Substitutions in a minibinder against a bacterial glutaredoxin

The target, a glutaredoxin from a Deltaproteobacteria bacterium: MARVTMYTTTVCPFCMQAKRLLRERGISYEEINVETDASLRDEMISRAAGRRTVPQIFIDDAHVGGYVELRALADRGGLAHLP

The starting binder, 94 residues long: DNSSSLSKLTKEAKEKIDELVEKYKDKEDEESIKKMASEMKKVLSDEFKENGFEPTEEILEIFEEEILLYIEENENVTDYFMAWFEFLLEKLKQ

A model of the two together, with the target as the first chain:
Amino acid sequence: MARVTMYTTTVCPFCMQAKRLLRERGISYEEINVETDASLRDEMISRAAGRRTVPQIFIDDAHVGGYVELRALADRGGLAHLP
Amino acid sequence: DNSSSLSKLTKEAKEKIDELVEKYKDKEDEESIKKMASEMKKVLSDEFKENGFEPTEEILEIFEEEILLYIEENENVTDYFMAWFEFLLEKLKQ
Repeated sequence: MARVTMYTTTVCPFCMQAKRLLRERGISYEEINVETDASLRDEMISRAAGRRTVPQIFIDDAHVGGYVELRALADRGGLAHLP
Repeated sequence: DNSSSLSKLTKEAKEKIDELVEKYKDKEDEESIKKMASEMKKVLSDEFKENGFEPTEEILEIFEEEILLYIEENENVTDYFMAWFEFLLEKLKQ
């Protein structure tokens, strides 16, 4: 089963929108809040090919991107097979 | 009716941000990037202040730090600003 992972911070409107998008589709996700942990933020940046913004979203090990990329993927049916 | 008034406010804010994006579109120096972020913060603050709701200094500082990253990484700055704008509008309704 594919797993969705989202790196977030606490006050993050795009994170809220991304969570809403997944929740509306019944898609489970693991949230990793990086706000106070530099090692988690470094992990995010490394996995996201250097991107420092939040959210950063992955399906298993595949980098989707941030909210805009997740929305575009959803709009073209790319999330239809997730549990 | 606050919904109608806030919808007009959203349209005005988007227009102001689109103008700022065009004003700074070819400017990549550190000073211009910081100035763009500061001007976007001012638009956010002014739009809500006119409606009797001023965001806290803490919220505005968080916004400025985050929009600066979006500008630096050449991401969807307008979409991000509008997400912040909508976030604050929801707080007003509560």

The site on the target combined a largely nonpolar patch (Val11, Cys12, Pro13, Phe14 and Met16) with an arginine-bearing loop running from Gly50 to Pro55, and Val68 and Arg71 lay on a neighboring helix. The binder faced it with helices 3 and 4 and the loop between them. All structures and outcomes here were computed, not measured.

Each candidate was built on the baseline, meaning the best design up to that point. Substituted residues always belong to the binder, and their contact partners to the target.

The first candidate had methionine in place of Ile62 and phenylalanine in place of Leu69, both in helix 3. With these included, it was predicted to fall far short of the baseline. Ile62 had rested against the target's Val11, while Leu69 had grazed Arg52 and Thr53. No reliable complex emerged, so neither change could be singled out.

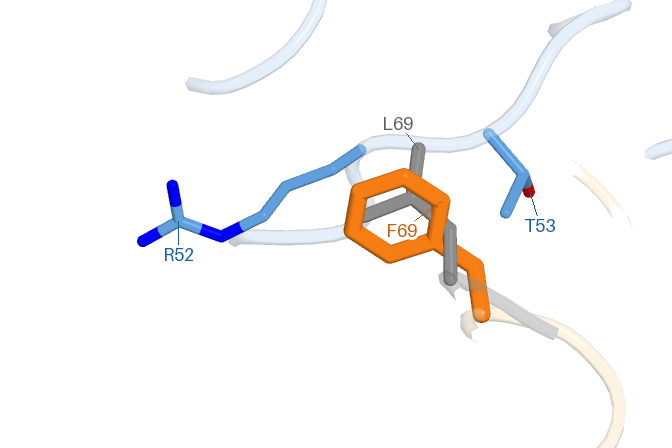
Phenylalanine in place of Leu69 near the target's Arg52 and Thr53, with the old side chain gray, the new one orange and target residues blue. In every panel, a dashed line is a polar contact in that particular model; the discussion ignores those that don't recur across predictions.

Next came isoleucine in place of Leu69 and tyrosine in place of Glu73, also in helix 3. Predicted target engagement dropped sharply, and the binding position was uncertain. Glu73 had formed a salt bridge with the target's Arg52 and a hydrogen bond to its backbone. Tyrosine could not supply that charge, though the isoleucine may also have mattered.

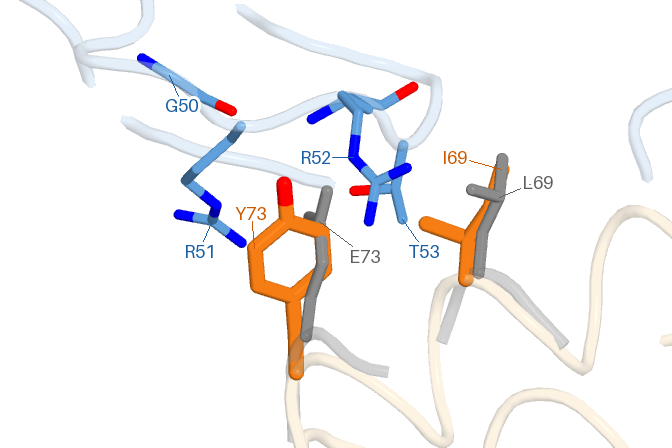
Tyrosine in place of Glu73 and isoleucine in place of Leu69, beside target residues Gly50 to Thr53.

Another candidate combined alanine in place of Tyr70, glycine in place of Asp79 and glutamine in place of Glu86. The modelled interaction was essentially unaffected. Tyr70 had lain against the target's Phe14 and Thr53 and hydrogen-bonded to the Val54 backbone, whereas alanine only brushed Thr53. The binder's Tyr80 took over that bond and Leu69 settled onto Thr53, which may have compensated. The other two positions, in helix 4, made little contact before or after.

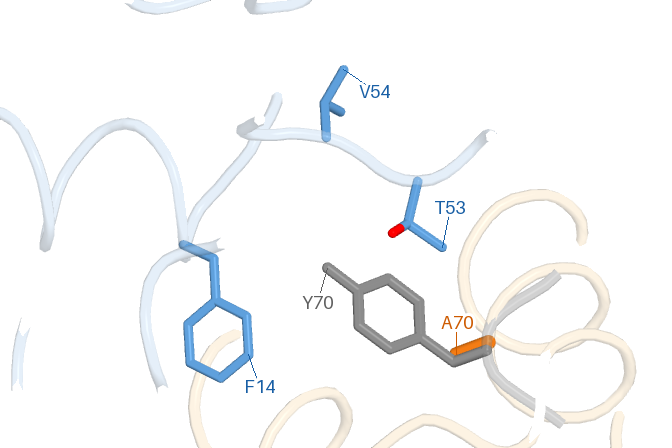
Alanine in place of Tyr70, with the target's Phe14, Thr53 and Val54.

Tyrosine in place of Leu6, in helix 1, was calculated to be about neutral toward complex formation. Neither side chain kept any steady contact with the target.

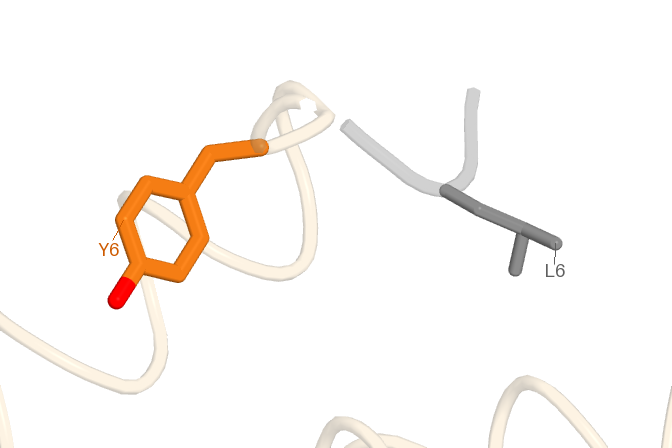
Tyrosine in place of Leu6, with no target residue close enough to draw.

With tyrosine in place of Glu73 as its only substitution, the binder was expected to do far worse than the baseline. The model found no dependable pose, showing that this change sufficed without the earlier isoleucine. A bulky, neutral ring apparently could not reproduce the glutamate's hold on the target's Arg52.

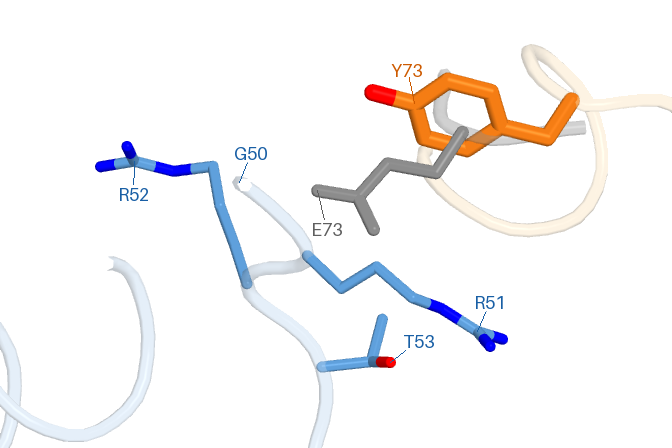
Tyrosine in place of Glu73, beside the target's Gly50, Arg51, Arg52 and Thr53.

Histidine in place of Glu66, in helix 3, greatly improved predicted engagement. The glutamate had only skimmed the target's Val54, but histidine packed against Cys12, and the binder's Tyr80 gained contact with Pro13. A largely neutral ring plausibly suited this nonpolar patch better than a carboxylate, which is costly to strip of water. This candidate became the baseline.

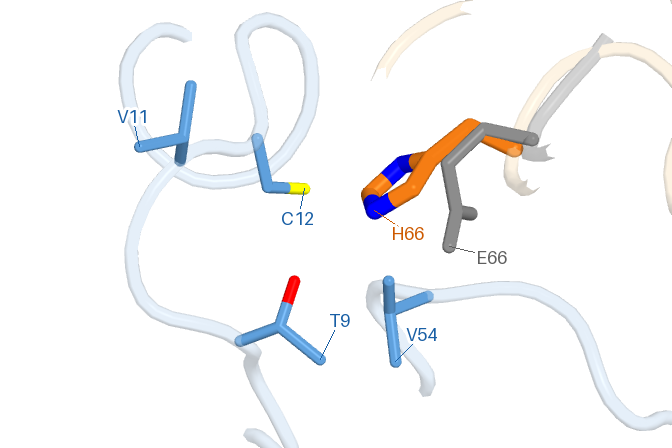
Histidine in place of Glu66, among the target's Thr9, Val11, Cys12 and Val54.

With arginine in place of Ile59 and tryptophan in place of Glu73, the modelled interaction suffered badly, leaving no trustworthy pose. Ile59, in helix 3, had been at the fringe of the target's Val11. Glu73 by now also lay against Arg51 and Arg52, so another large ring there was the likelier cause, although it was not tested alone.

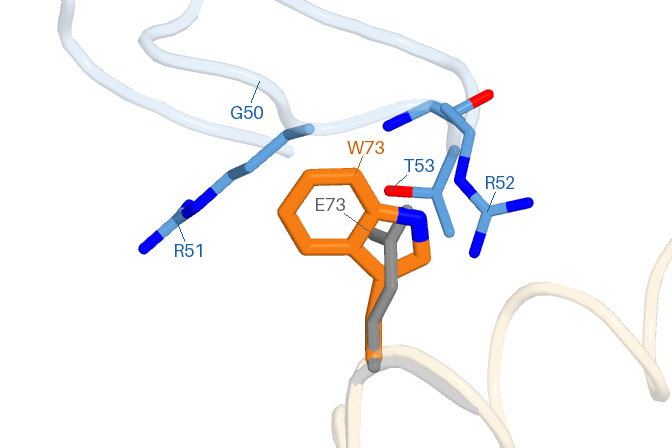
Tryptophan in place of Glu73, next to target residues Gly50 to Thr53.

Calculations indicated that arginine in place of Glu73 strongly disfavored complex formation. No convincing arrangement was found. The substitution removed the salt bridge partner of the target's Arg52 and put a positive charge beside Arg51 and Arg52, where repulsion was a reasonable explanation.

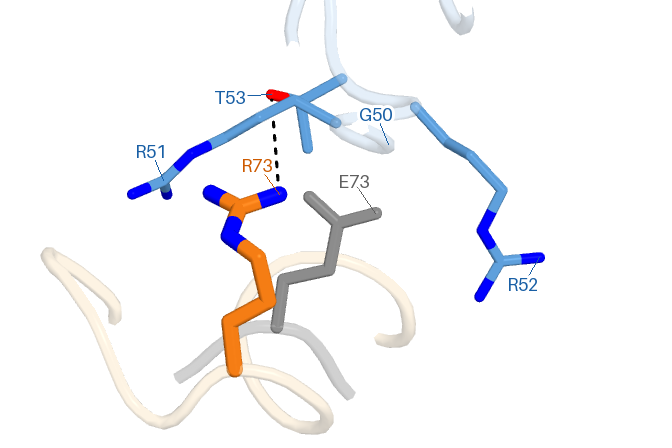
Arginine in place of Glu73, alongside the target's Gly50, Arg51, Arg52 and Thr53.

Carrying valine in place of Ile59, glutamine in place of Glu72 and aspartate in place of Glu73, the next candidate was predicted to trail the baseline by a wide margin. Its placement was unresolved. Both glutamates had paired with the target's Arg52, and now one charge was gone and the other sat on a shorter side chain. Lost reach may have mattered, but the three effects could not be separated.

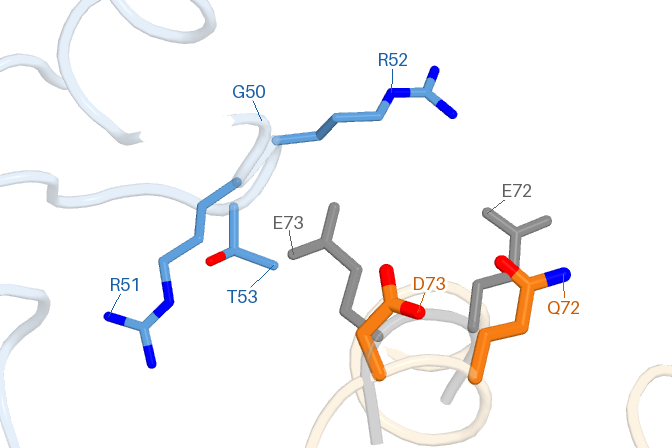
Aspartate in place of Glu73 and glutamine in place of Glu72, near target residues Gly50 to Thr53.

Glutamate in place of His66, together with phenylalanine in place of Trp84 in helix 4, greatly reduced computed engagement. The reversal gave up the contact with the target's Cys12, and the smaller ring at 84 kept Pro13 but lost Val11. The binder's Glu73 also let go of Arg51 and Arg52, and new contacts with Phe14, Gln17 and Thr53 evidently did not compensate.

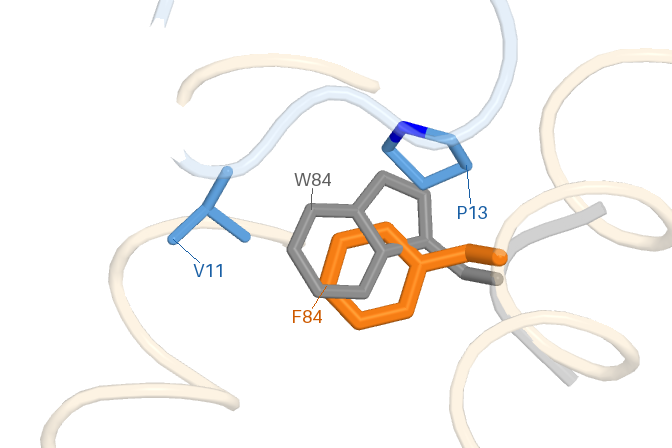
Phenylalanine in place of Trp84, with the target's Val11 and Pro13.

With leucine in place of both Tyr80 and Phe87, in helix 4, the predicted interaction weakened. Position 80 kept the target's Phe14 but lost Pro13, while 87 kept Pro13 and Met16 but lost Val11. The leucines seemed to cover less of the patch. Elsewhere, packing on Thr53 increased, but the binder's Tyr70 lost its hydrogen bond and Asn76 left Val68.

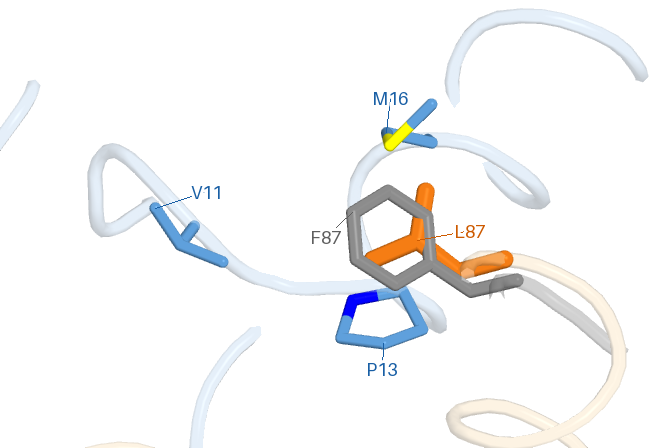
Leucine in place of Phe87, with the target's Val11, Pro13 and Met16.

Glutamate in place of Leu69 and aspartate in place of the loop residue Asn76 were calculated to disfavor the complex heavily. Position 69 traded packing on the target's Arg52 for a salt bridge with Arg41, and 76 came away from Val68. The binder's Glu72 and Glu73 lost their bridges to Arg52, and Tyr80 lost Pro13. The added acids may have pulled the interface out of alignment.

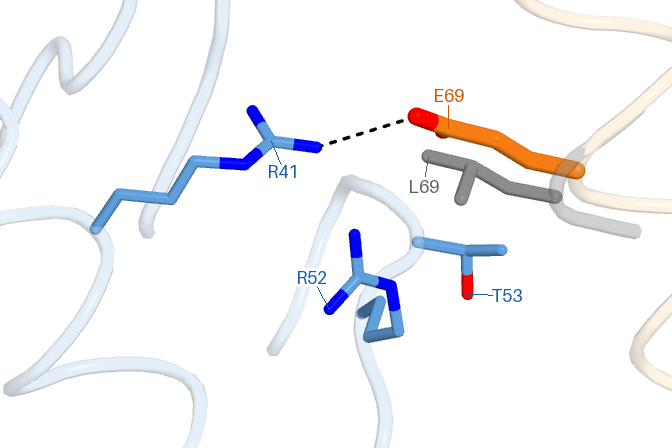
Glutamate in place of Leu69, with the target's Arg41, Arg52 and Thr53.

With tyrosine in place of both Ser5 and Leu6, the binder was expected to outbind the baseline. These helix 1 positions had no steady target contact before or after, so the contacts did not explain the gain. Both tyrosines were carried forward.

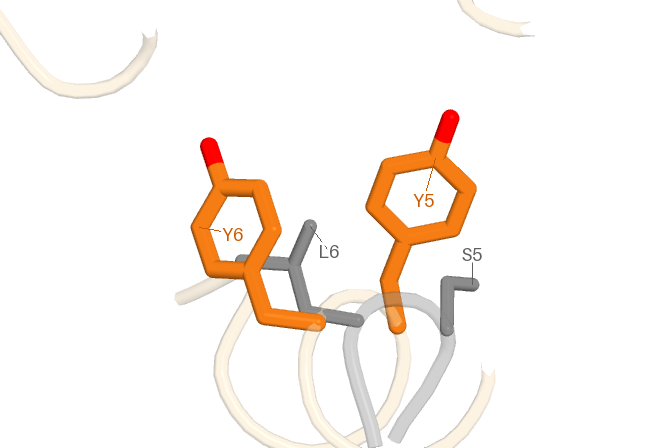
Tyrosine in place of Ser5 and Leu6, with no target residue near enough to show.

Methionine in place of Asn76 and phenylalanine in place of Tyr80 cut predicted engagement steeply. Methionine still touched the target's Val68, but phenylalanine kept only Phe14 and lost Pro13. The binder's His66 left Cys12, and Glu73 lost Arg51 and its bond to the Arg52 backbone. The tyrosine hydroxyl may have helped position the helix, though the methionine could equally have shifted it.

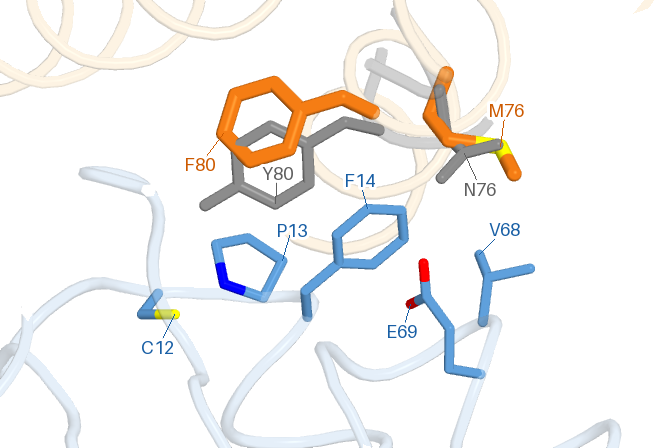
Phenylalanine in place of Tyr80 and methionine in place of Asn76, with the target's Cys12, Pro13, Phe14, Val68 and Glu69.

The following candidate had glutamine in place of Glu73, glutamate in place of Asp79 and methionine in place of Phe87. The modelled interaction benefited. Glutamine gave up the salt bridge but still lay against the target's Arg51 and Arg52, hydrogen-bonding to the backbone of both Gly50 and Arg52. That suggested length and hydrogen bonding mattered more at 73 than negative charge. The longer acid at 79 packed on Phe14 and reached Arg71, while flexible methionine retained Val11, Pro13 and Met16. No single change could be credited, and all three entered the baseline.

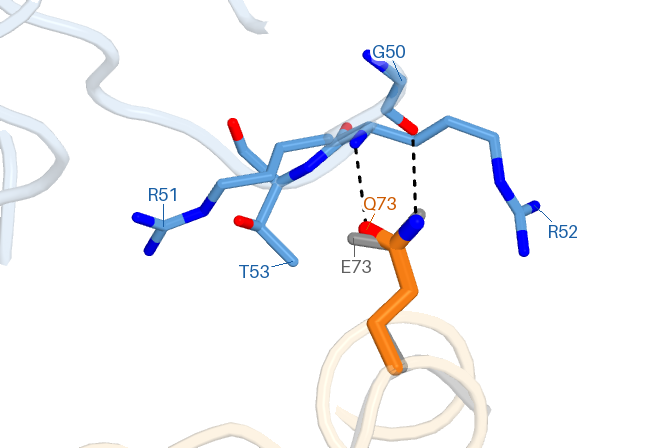
Glutamine in place of Glu73, with the target's Gly50, Arg51, Arg52 and Thr53.

Calculations indicated that serine in place of Ile62 with tyrosine in place of Gln73 strongly disfavored binding. The small, polar serine hardly reached the target's Val11. Tyrosine hydrogen-bonded to Arg52 and leaned on Thr53, but gave up the Gly50 bond and the packing along both arginines. The binder's His66 also lost Cys12, and Glu75 lost its hold on Thr53.

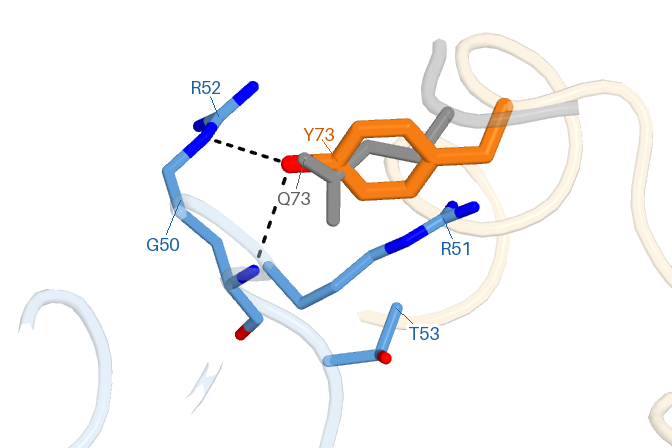
Tyrosine in place of Gln73, beside target residues Gly50 to Thr53.

With proline in place of Ala83, the binder was predicted to fall well below the baseline, by a large margin. Proline kept the target's Phe14 and added Gln17, but it cannot donate a backbone hydrogen bond and probably distorted helix 4. Consistent with a wider shift, the binder's His66 left Cys12, Gln73 stopped packing on Arg52, and Glu75 lost its bond to Thr53.

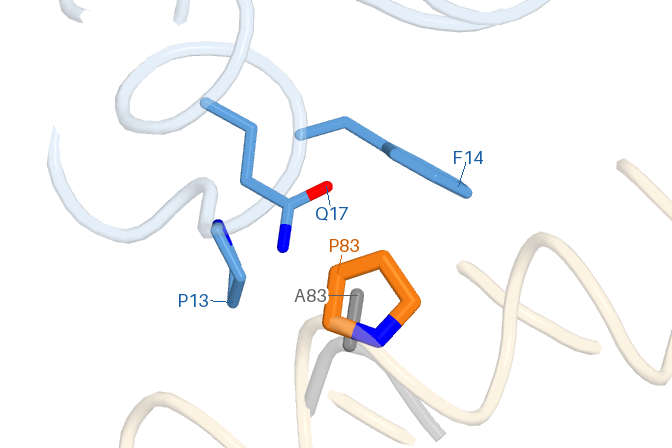
Proline in place of Ala83, with the target's Pro13, Phe14 and Gln17.

Phenylalanine in place of Tyr70 and tryptophan in place of the loop residue Glu75 sharply reduced predicted engagement, and no credible pose remained. The pair removed the hydroxyl available to bond with the target's Val54 backbone and the acid that had engaged Arg51 and Thr53. An earlier candidate had tolerated alanine at 70, which cast suspicion on the tryptophan without proving it responsible.

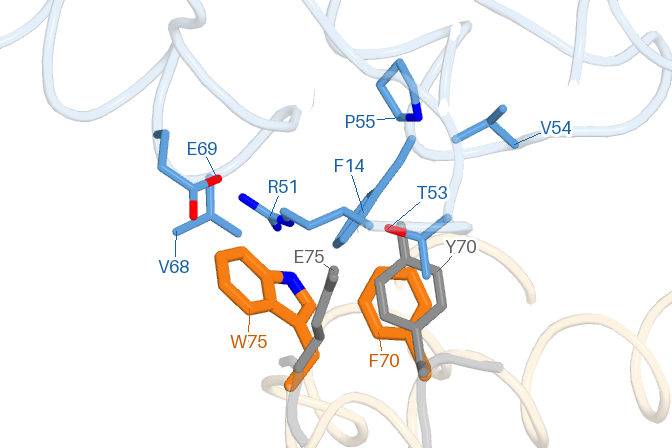
Phenylalanine in place of Tyr70 and tryptophan in place of Glu75, with the target's Phe14, Arg51, Thr53, Val54, Pro55, Val68 and Glu69.

The best design overall carried Tyr5, Tyr6, His66, Gln73, Glu79 and Met87. It was predicted to bind far better than the starting binder, with a confidently modelled interface.

Its sequence: DNSSYYSKLTKEAKEKIDELVEKYKDKEDEESIKKMASEMKKVLSDEFKENGFEPTEEILEIFEEHILLYIEQNENVTEYFMAWFEMLLEKLKQ

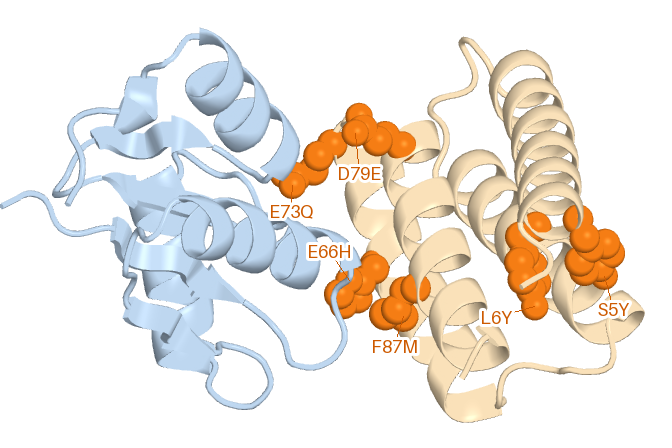
The final complex, with the target pale blue, the binder pale orange and side chains that differ from the start as orange spheres.

Taken together, the predictions favored broad coverage of the target's nonpolar patch: histidine at binder position 66 against Cys12, Ile62 on Val11, Tyr80 and Trp84 over Pro13, Ala83 against Phe14, and methionine or phenylalanine at 87 spanning Val11, Pro13 and Met16. Around the target's arginines they favored long polar side chains, with glutamine or glutamate at 73 bonding to the loop backbone and glutamates at 72, 75 and 79 pairing with Arg52, Arg51 and Arg71, respectively. Leu69, Tyr70 and Asn76 completed the interface, although Tyr70 appeared replaceable.

The clearest things to avoid were tyrosine or arginine at 73, glutamate at 66 and proline at 83. The predictions also went against smaller side chains over the patch and added acids at 69 and 76, though that evidence came only from combined substitutions.